Engineer: The target is a bacterial anti-sigma regulatory factor, a Ser/Thr protein kinase: MNVNEIDKREFCVDAEISELDSVLDFVNEYLEELGCSMGLTMKIDVAVEEIFVNIAHYAYKKINPDLKGNAWISISKNETGDRVQIGFRDKGIAYNPLEKEDPDTTLDAEDREIGGLGIFMVKKSMDDILYERTGDENFLMLIKKII

The starting binder is a nanobody: QVQLVESGGGLVQPGGSLRLSCAASGFTFNNYAMNWVRQPPGKGLEWVSGISRVKRLTTYADSVEGRFTIIRDNDKKMVYLQMTSLKTEDTAVYYCAKDAFYPSSDDSDLKDYFSEGQGTQVTVSS

Co-folded model of the target and the binder:
């Protein structure tokens, strides 16, 4: 994925729901420094929550329910400075949430109860979403116009 | 079995208000983002509003932002849509949806992504 990232910040957390507040704080600190409105921040936060919660629920636990893993969260501006870019990396199972063809063979009945992706809300809130699997890593980037 | 039961629709004049309700059962409600979608007469489904599962963050379609408010009550397993300043364009059957999977490229075909519900009719007519 060939994306320019200006003024990039990153941090790493355990892929656990208990870290969601830390993830949102990390993102919102950056957005506040950019002067983003509450409305814009809310749209971004909805998307951030859905992506992170799916990593915490699925990325590692489909390999092994006891497996602990990390999530790497990044935030940056694009080259022209008119968009914010929020990256999520994990080393879990390969999963592209942007695909409609989620075959039944990849979701057991019990997985349906722990939640699907709120990807529909994410796509309605963002201007673009990029996904790439490289080696053992998933990478997903949310893109939102801020100007 | 998963059940979503919508209610609260009716006939209102333009500028009027309604509050839709959705009673959920048969699944762990707190684990799902909840949405409202609607189907206008002779058209496909369109997404209206969503509320996230952990922080209860809300988002809205541009056409309803500022007029509609989505609310969830996790204790009662209820989702609400408070609608104000209703327009004739808001006439539709409204459905509550859990955990909508993203359609590959066509948002108009949303019915594949929500649990069974009969919907509730909202008619805005002068």
């Amino acid at each position: 994925m060939n994306v320019n990232e200006i003024d990039k910040r990153e941090f790493c957390v355990d892929a656990e729901i208990s870290e969601l507040d830390s993830v949102l704080d990390f993102v919102n600190e950056y957005l506040e420094e950019l002067g983003c409105s509450m409305g814009l921040t809310m749209k971004i936060d909805v998307a951030v929550e859905e992506i992170f919660v799916n990593i915490a629920h699925y990325a590692y636990k489909k390999i092994n329910p006891d497996l602990k893993g990390n999530a790497w969260i990044s935030i940056s501006k694009n080259e022209t400075g008119d968009r914010v870019q929020i990256g999520f990396r994990d080393k879990g199972i390969a999963y592209n949430p942007l695909e409609k063809e989620d075959p039944d063979t990849t979701l057991d009945a019990e997985d349906r109860e722990i939640g699907g992706l709120g990807i529909f809300m994410v796509k309605k809130s963002m201007d673009d979403i990029l996904y790439e699997r490289t080696g053992d890593e998933n990478f997903l980037m949310l893109i939102k116009k801020i100007i | 079995q998963v059940q979503l039961v919508e209610s609260g629709g009716g006939l209102v004049q333009p500028g009027g208000s309604l509050r839709l309700s959705c009673a959920a059962s048969g699944f762990t409600f707190n684990n799902y983002a909840m949405n409202w979608v609607r189907q206008p007469p002779g058209k496909g489904l369109e997404w209206v509003s969503g509320i996230s599962r952990v922080k209860r963050l809300t988002t809205y379609a541009d056409s309803v932002e500022g007029r509609f408010t989505i609310i969830r009550d996790n204790d009662k397993k209820m989702v609400y849509l408070q609608m104000t300043s209703l327009k004739t364009e808001d006439t539709a059957v409204y459905y509550c949806a859990k955990d909508a999977f993203y359609p590959s490229s066509d948002d108009s075909d949303l019915k594949d992504y929500f649990s069974e519900g009969q919907g509730t009719q909202v008619t805005v007519s002068s």

Where does it sit?

Analyst: It covers a largely helical face of the target, with hydrophobic residues such as Leu20, Val46 and Met121 and the acids Asp21, Glu49 and Glu50, and reaches nearby loops. Numbering runs sequentially along each chain, without an antibody scheme. All structures and outcomes here are computed predictions, not assay measurements.

Engineer: Take that nanobody as the template, to be replaced whenever a candidate does better. What does the binder edit Val54Ala do?

Analyst: It is expected to hurt badly. The binder's Val54 rests against target Leu20 and Glu49, and its backbone hydrogen-bonds to Glu49. The alanine candidate has no reliable pose, but a lone methyl is probably too small to cover that patch.

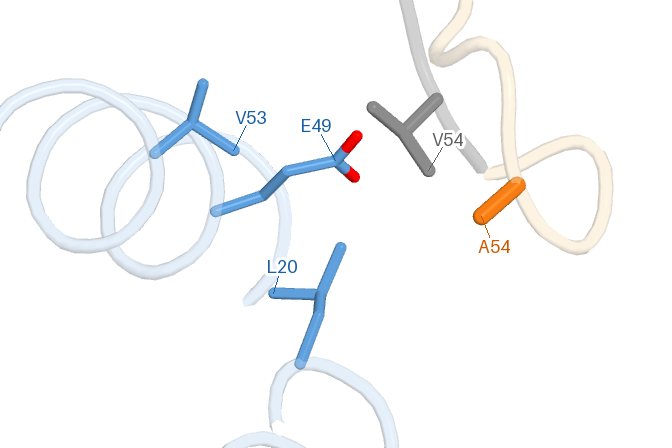
Val54Ala is shown with the old side chain in gray, the new one in orange, and target Leu20, Glu49 and Val53 in blue. In every panel, a dashed line is a polar contact in that particular model; the discussion ignores those that don't recur across predictions.

Engineer: What about Lys55Tyr with Ala100Val?

Analyst: Predicted affinity is much lower. In the template, Lys55 forms a salt bridge with target Asp21 and lies along Leu20, Leu24 and Glu49, while Ala100 only grazes target Leu117. The new contacts are uncertain. Losing the positive charge is a plausible cause, though the two edits cannot be separated.

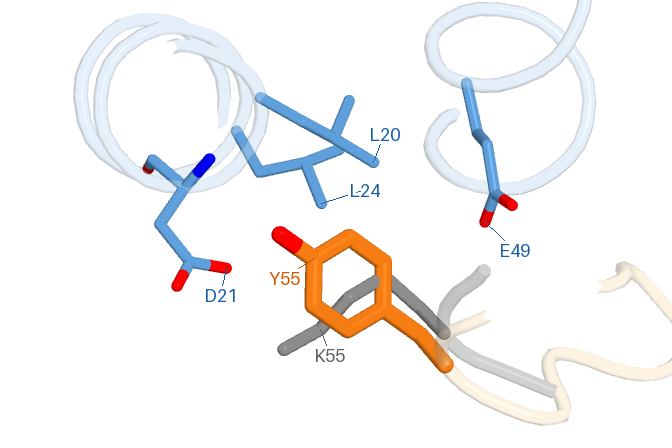
Lys55Tyr is overlaid on the template's pose beside target Leu20, Asp21, Leu24 and Glu49.

Engineer: And Asn31Thr with Tyr32Lys?

Analyst: That pair is expected to hurt greatly. The binder's Asn31 has no persistent contact, whereas its Tyr32 lies against target Gly115. A flat ring may suit exposed backbone better than a flexible, charged chain, but the candidate cannot be placed well enough to check.

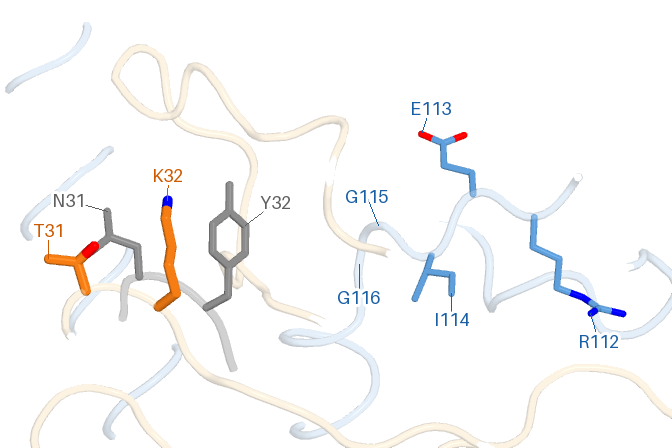
Asn31Thr and Tyr32Lys appear with the target stretch from Arg112 to Gly116.

Engineer: How does Asn35Trp with Arg53Trp fare?

Analyst: Its predicted affinity is lower. The binder's Asn35 hardly reaches target Met121, while Trp35 packs against Leu117, Gly118 and Met121. However, Arg53 makes a salt bridge to target Glu50 and hydrogen bonds to Asn54 and the Gly116 backbone. Trp53 gives these up, keeping Val53 and the backbone bond to Glu49 and adding Ile17.

The pose also shifts, gaining contacts with target Thr105, Leu107 and Arg112 and parting binder Trp47 from target Lys124. The added packing apparently fails to repay the losses.

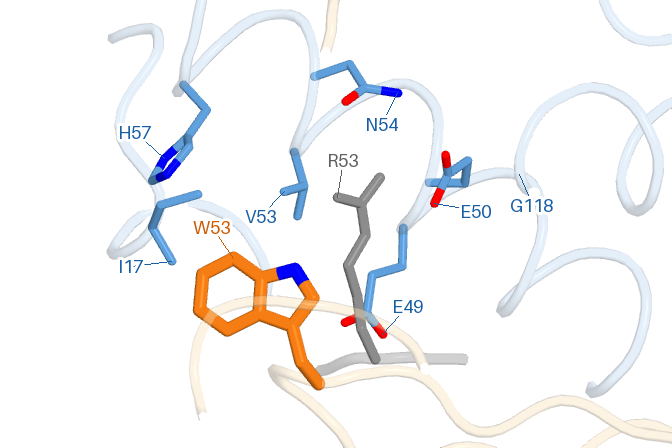
Arg53Trp is shown among target Ile17, Glu49, Glu50, Val53 and Asn54.

Engineer: What happens with Pro103Asp and Asp107Glu?

Analyst: They are expected to hurt. The template's Pro103 has no stable partner, and its Asp107 pairs with target Lys124. Glutamate keeps the charge but adds length, which might disturb that pairing. Without a dependable pose, this remains a guess.

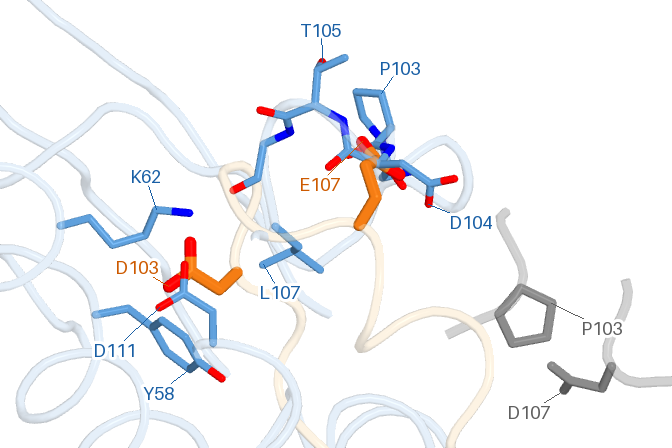
Pro103Asp and Asp107Glu are overlaid on the template's pose, with target Tyr58, Lys62 and Asp102 through Leu107.

Engineer: Suppose the edits are Gly50Tyr and Lys55Glu.

Analyst: Predicted affinity falls below the template's. The binder's Gly50 just brushes target Met121, so a tyrosine may crowd that spot. Glu55 would put a negative charge where lysine pairs with target Asp21. Either could contribute, and the new contacts are unresolved.

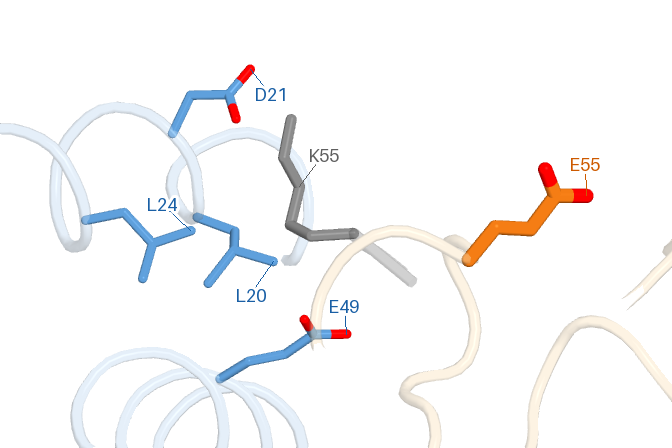
Lys55Glu is laid onto the template's pose near target Leu20, Asp21, Leu24 and Glu49.

Engineer: What of Leu57Phe with Tyr102Asn?

Analyst: Predicted affinity drops steeply. The binder's Leu57 sits against target Met42, Asp45 and Val46, while its Tyr102 has no lasting contact in this template. No trustworthy pose emerges, so the contacts do not reveal which edit is responsible.

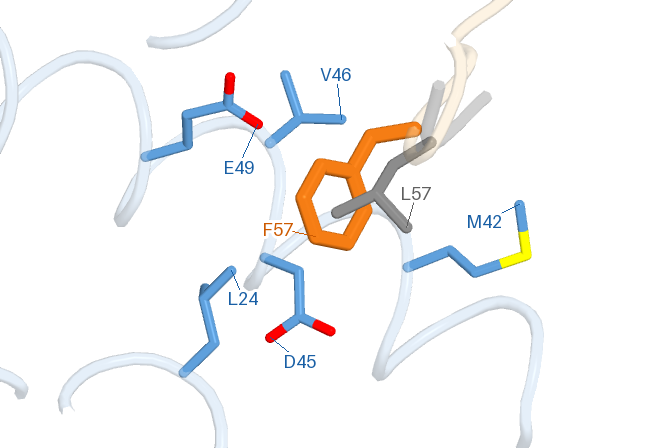
Leu57Phe is drawn with target Leu24, Met42, Asp45, Val46 and Glu49.

Engineer: And Pro103Gly with Ser105Asp?

Analyst: These are expected to help, and the candidate becomes the template. Neither position holds a steady contact before or after, although binder Leu45 now packs against target Arg112. Glycine may let the binder's long loop settle differently, but local contacts do not explain the gain or assign it to either edit.

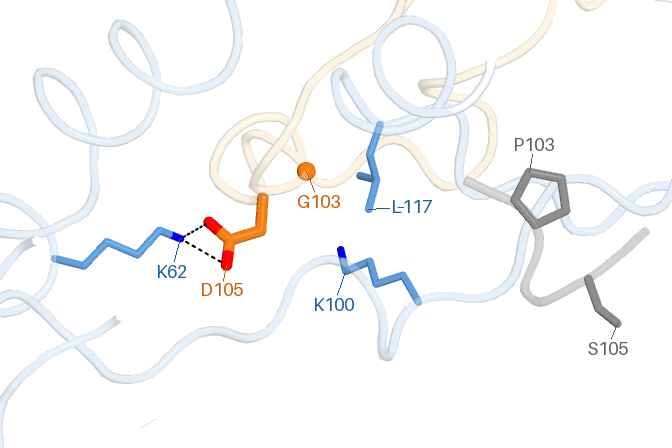
Pro103Gly and Ser105Asp are shown with target Lys62, Lys100 and Leu117, the old binder laid onto the new pose.

Engineer: What does Lys55Ile do on that template?

Analyst: It leaves predicted affinity far lower. The candidate has no well-defined pose, but this edit stands alone, so the loss traces to position 55. Isoleucine could in principle suit target Leu20 and Leu24, yet it cannot pair with Asp21. Lysine seems to serve both needs, with a long hydrocarbon stem and a charged tip.

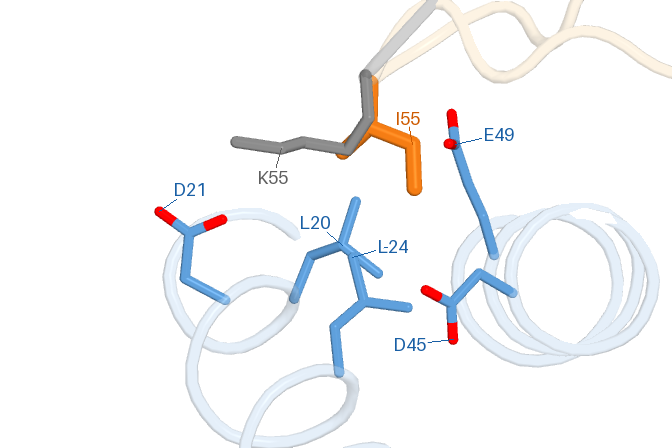
Lys55Ile is superimposed on the template's pose with target Leu20, Asp21, Leu24, Asp45 and Glu49.

Engineer: How about Arg56Glu with Leu57Phe?

Analyst: Predicted affinity is about unchanged, so the template stays. Binder position 56 only skims target Glu49 with either charge. Phe57 keeps leucine's contacts and adds target Leu24, while binder Arg53 loses its hydrogen bond to target Asn54. Phenylalanine can therefore fit, which casts suspicion on Tyr102Asn in the earlier pair, although the backgrounds differ.

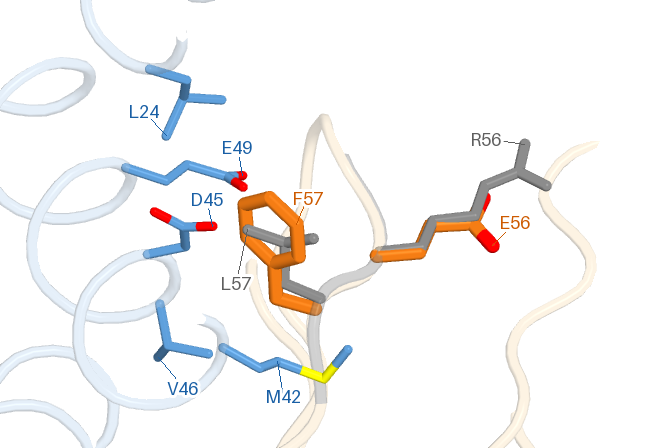
Arg56Glu and Leu57Phe appear beside target Leu24, Met42, Asp45, Val46 and Glu49.

Engineer: What follows from Asp99Thr and Phe114Asn?

Analyst: They are expected to hurt severely. The template's Asp99 hydrogen-bonds to the target backbone at Gly118 and Met121, and its Phe114 packs against target Ala109, Arg112 and Ile114. The candidate's placement is uncertain. Threonine may fail to reproduce those bonds, and asparagine offers much less nonpolar surface than a ring.

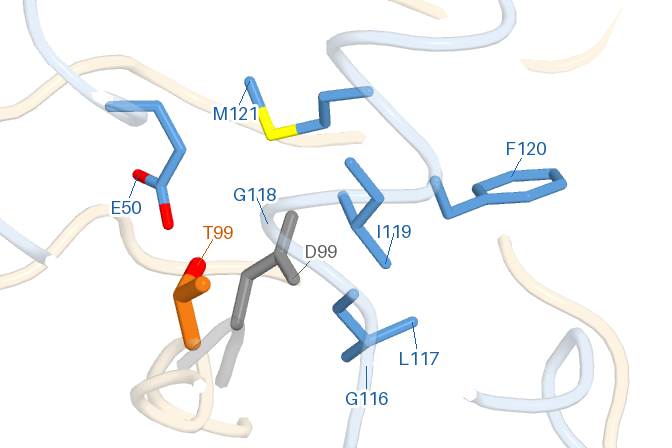
Asp99Thr is shown with target Glu50 and Gly116 through Met121.

Engineer: And Thr58Ile with Tyr113Ser?

Analyst: That candidate has much lower predicted affinity. The binder's Thr58 is only marginally in touch with target Met42 and Val46, whereas its Tyr113 covers target Ile114, Gly115 and Leu117. Serine would probably uncover that patch, but there is no firm pose, and Thr58Ile may share the blame.

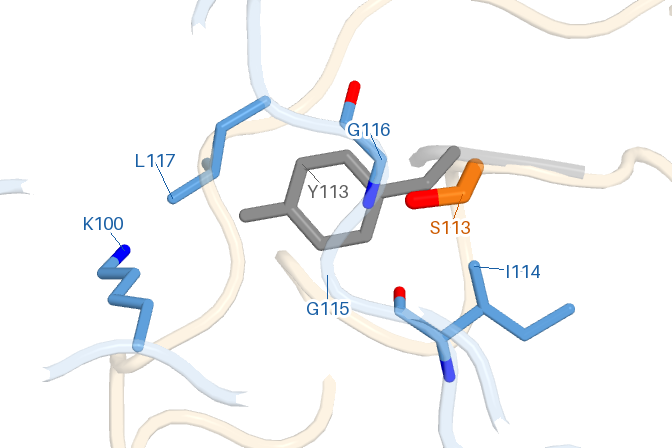
Tyr113Ser is overlaid on the template's pose near target Lys100 and Ile114 through Leu117.

Engineer: What about Lys55Arg with Phe101Gly?

Analyst: Together they are expected to hurt a great deal. The template's Phe101 contacts target Asn54, Pro97 and Ile119, and glycine removes that ring. Arg55 keeps the charge that pairs with target Asp21, but its broad tip may fit poorly beside the leucines. The new contacts are unknown, and this pair alone cannot separate those explanations.

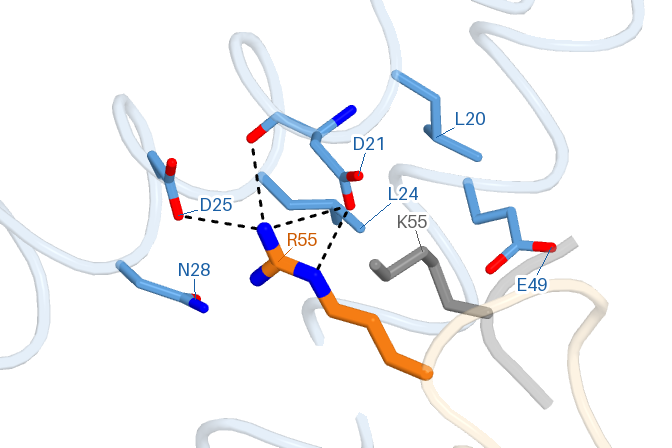
Lys55Arg is drawn among target Leu20, Asp21, Leu24, Asp25, Asn28 and Glu49.

Engineer: What does Ser52Thr do?

Analyst: Predicted affinity is higher, and the edit joins the template. Serine touches and hydrogen-bonds to target Glu49. Threonine does the same while also packing against Val46 and Glu50. Its extra methyl seems to fill space without sacrificing the hydroxyl, and the gain comes despite binder Arg53 losing its bond to target Asn54.

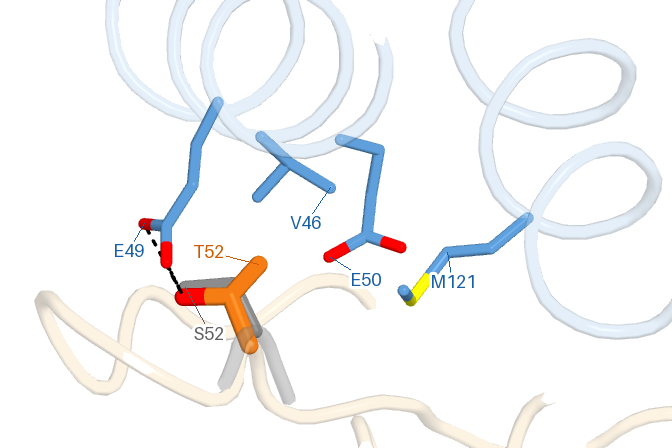
Ser52Thr is shown with target Val46, Glu49, Glu50 and Met121.

Engineer: Then Thr52Val with Phe114Ser?

Analyst: Predicted affinity is far lower. Valine resembles threonine in shape and still touches target Val46 and Glu49, but loses the hydrogen bond and the Glu50 contact. The binder's Ser114 also loses phenylalanine's packing against target Ile114. Nearby, binder residues 53 to 55 gain contacts with target Glu49 but shed some with Ile17 and Leu20. The missing hydroxyl and the missing ring are both plausible causes.

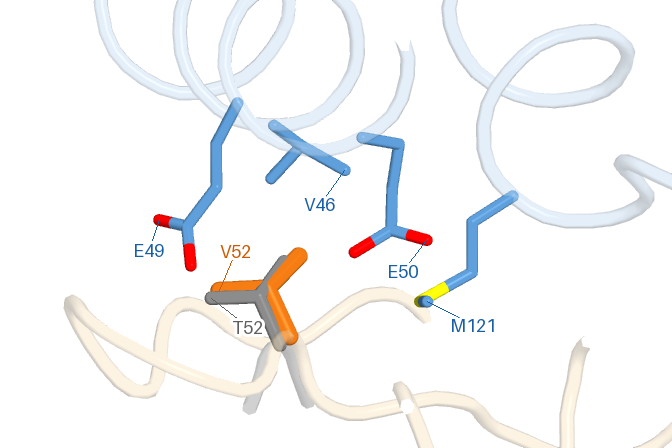
Thr52Val appears beside target Val46, Glu49, Glu50 and Met121.

Engineer: How do Tyr102Trp and Lys111Met compare with the template?

Analyst: They are expected to make little difference, and neither is kept. In this template, Tyr102 lies against target Asn54 and Tyr95, and tryptophan extends that to Ile51 and Pro97. Binder position 111 has no consistent contact either way. The wider contact brings no evident advantage.

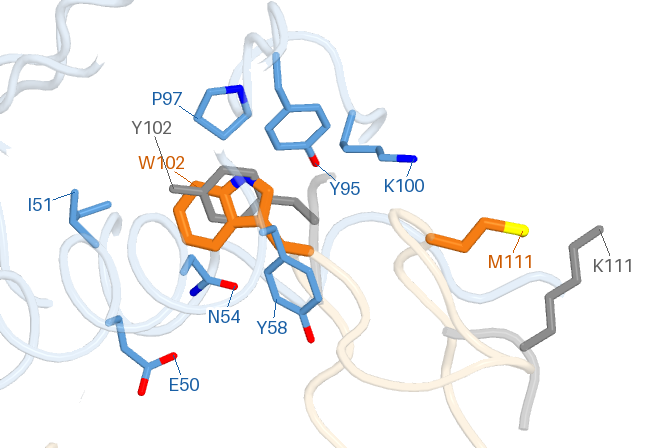
Tyr102Trp and Lys111Met are shown with target Ile51, Asn54, Tyr58, Tyr95, Pro97 and Lys100.

Engineer: And Val54Tyr with Tyr113Met?

Analyst: Predicted affinity stays roughly level, so the template holds. The binder's Tyr54 retains valine's contacts with target Ile17, Leu20 and Glu49, adds Val53 and hydrogen-bonds to His57. Its Met113 keeps target Ile114 but loses Gly115, and its Leu57 leaves target Met42. Gains and losses may offset each other.

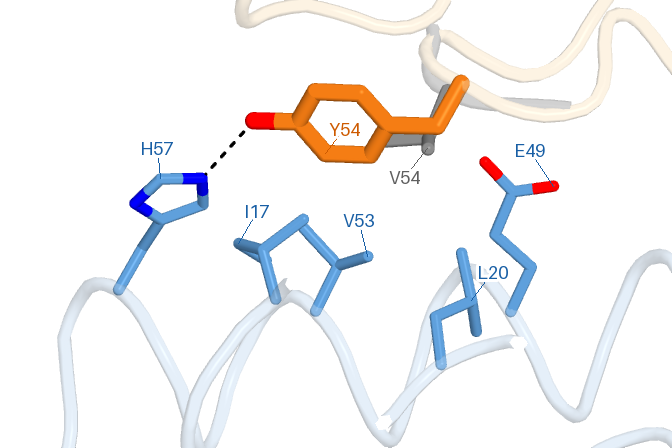
Val54Tyr is drawn with target Ile17, Leu20, Glu49, Val53 and His57.

Engineer: What about Arg56Gly with Phe101Gly?

Analyst: The pair is expected to help, and both edits enter the template. Binder position 56 scarcely meets target Glu49 before or after. Phe101 by now only grazes target Asn54 and His57, and Gly101 brushes Asn54 and Gly118.

The gains lie elsewhere: the backbones of binder Arg53 and Ala100 hydrogen-bond to target Glu49 and Tyr58 respectively, and binder Val54 packs against Glu49. Trimming little-used side chains may let the loops settle closer, though neither edit is isolated. This also makes Lys55Arg the likelier culprit in its earlier pairing with Phe101Gly, with the caution that the template differs.

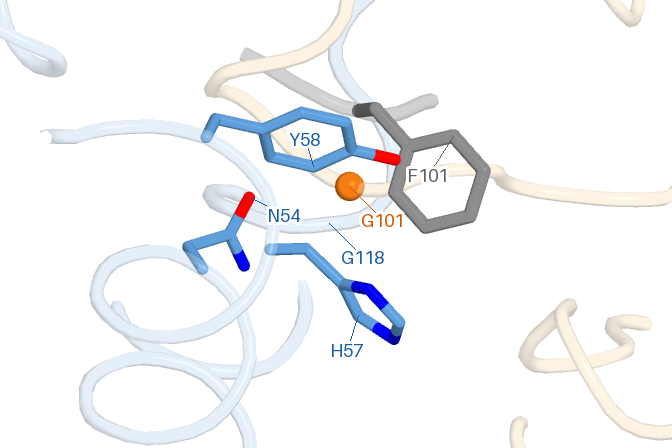
Phe101Gly is shown near target Asn54, His57, Tyr58 and Gly118.

Engineer: Which design comes out best overall?

Analyst: The one carrying Ser52Thr, Arg56Gly, Phe101Gly, Pro103Gly and Ser105Asp. Its predicted affinity is far higher than the starting nanobody's, and its interface is modelled with confidence. Its sequence is: QVQLVESGGGLVQPGGSLRLSCAASGFTFNNYAMNWVRQPPGKGLEWVSGITRVKGLTTYADSVEGRFTIIRDNDKKMVYLQMTSLKTEDTAVYYCAKDAGYGSDDDSDLKDYFSEGQGTQVTVSS

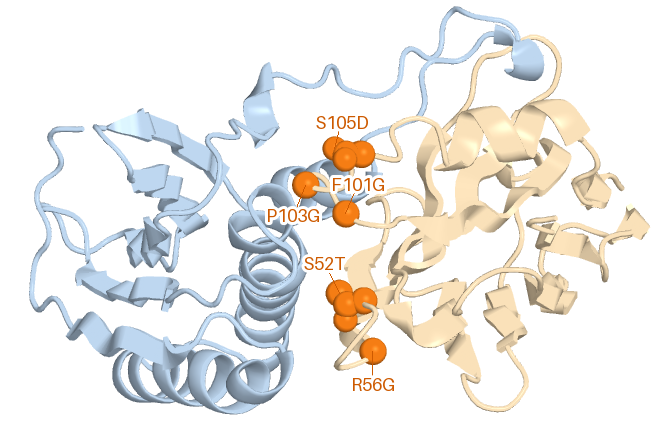
The whole final complex has the target in pale blue and the binder in pale orange, with side chains that differ from the start as orange spheres.

Engineer: So what does this target want from a binder?

Analyst: The predictions favor a close fit around target Glu49 and its hydrophobic neighbours. On the binder, that means threonine at 52 for both packing and hydrogen bonding, more bulk than alanine at 54, and lysine at 55 to cross the target's leucines and reach Asp21. Position 57 accepts leucine or phenylalanine.

In the long loop, they favor Asp99 bonding to the target backbone, an aromatic residue at 102, and large, mostly nonpolar side chains at 113 and 114. Glycines at 101 and 103, like the one at 56, appear to let the loops settle. In the final model, the binder's backbone at 100, 102 and 103 hydrogen-bonds to the target, while its Asp105 and Asp107 pair with target Lys62 and Lys100. These loop preferences rest on paired edits, so they are less certain.

The predictions argue most directly against alanine at 54 and isoleucine at 55, and every other replacement of Lys55 also accompanies a loss. More tentatively, they disfavor removing the hydroxyl at 52, putting tryptophans at 35 and 53 together, or exchanging the aromatic residues at 102, 113 and 114 for small polar ones.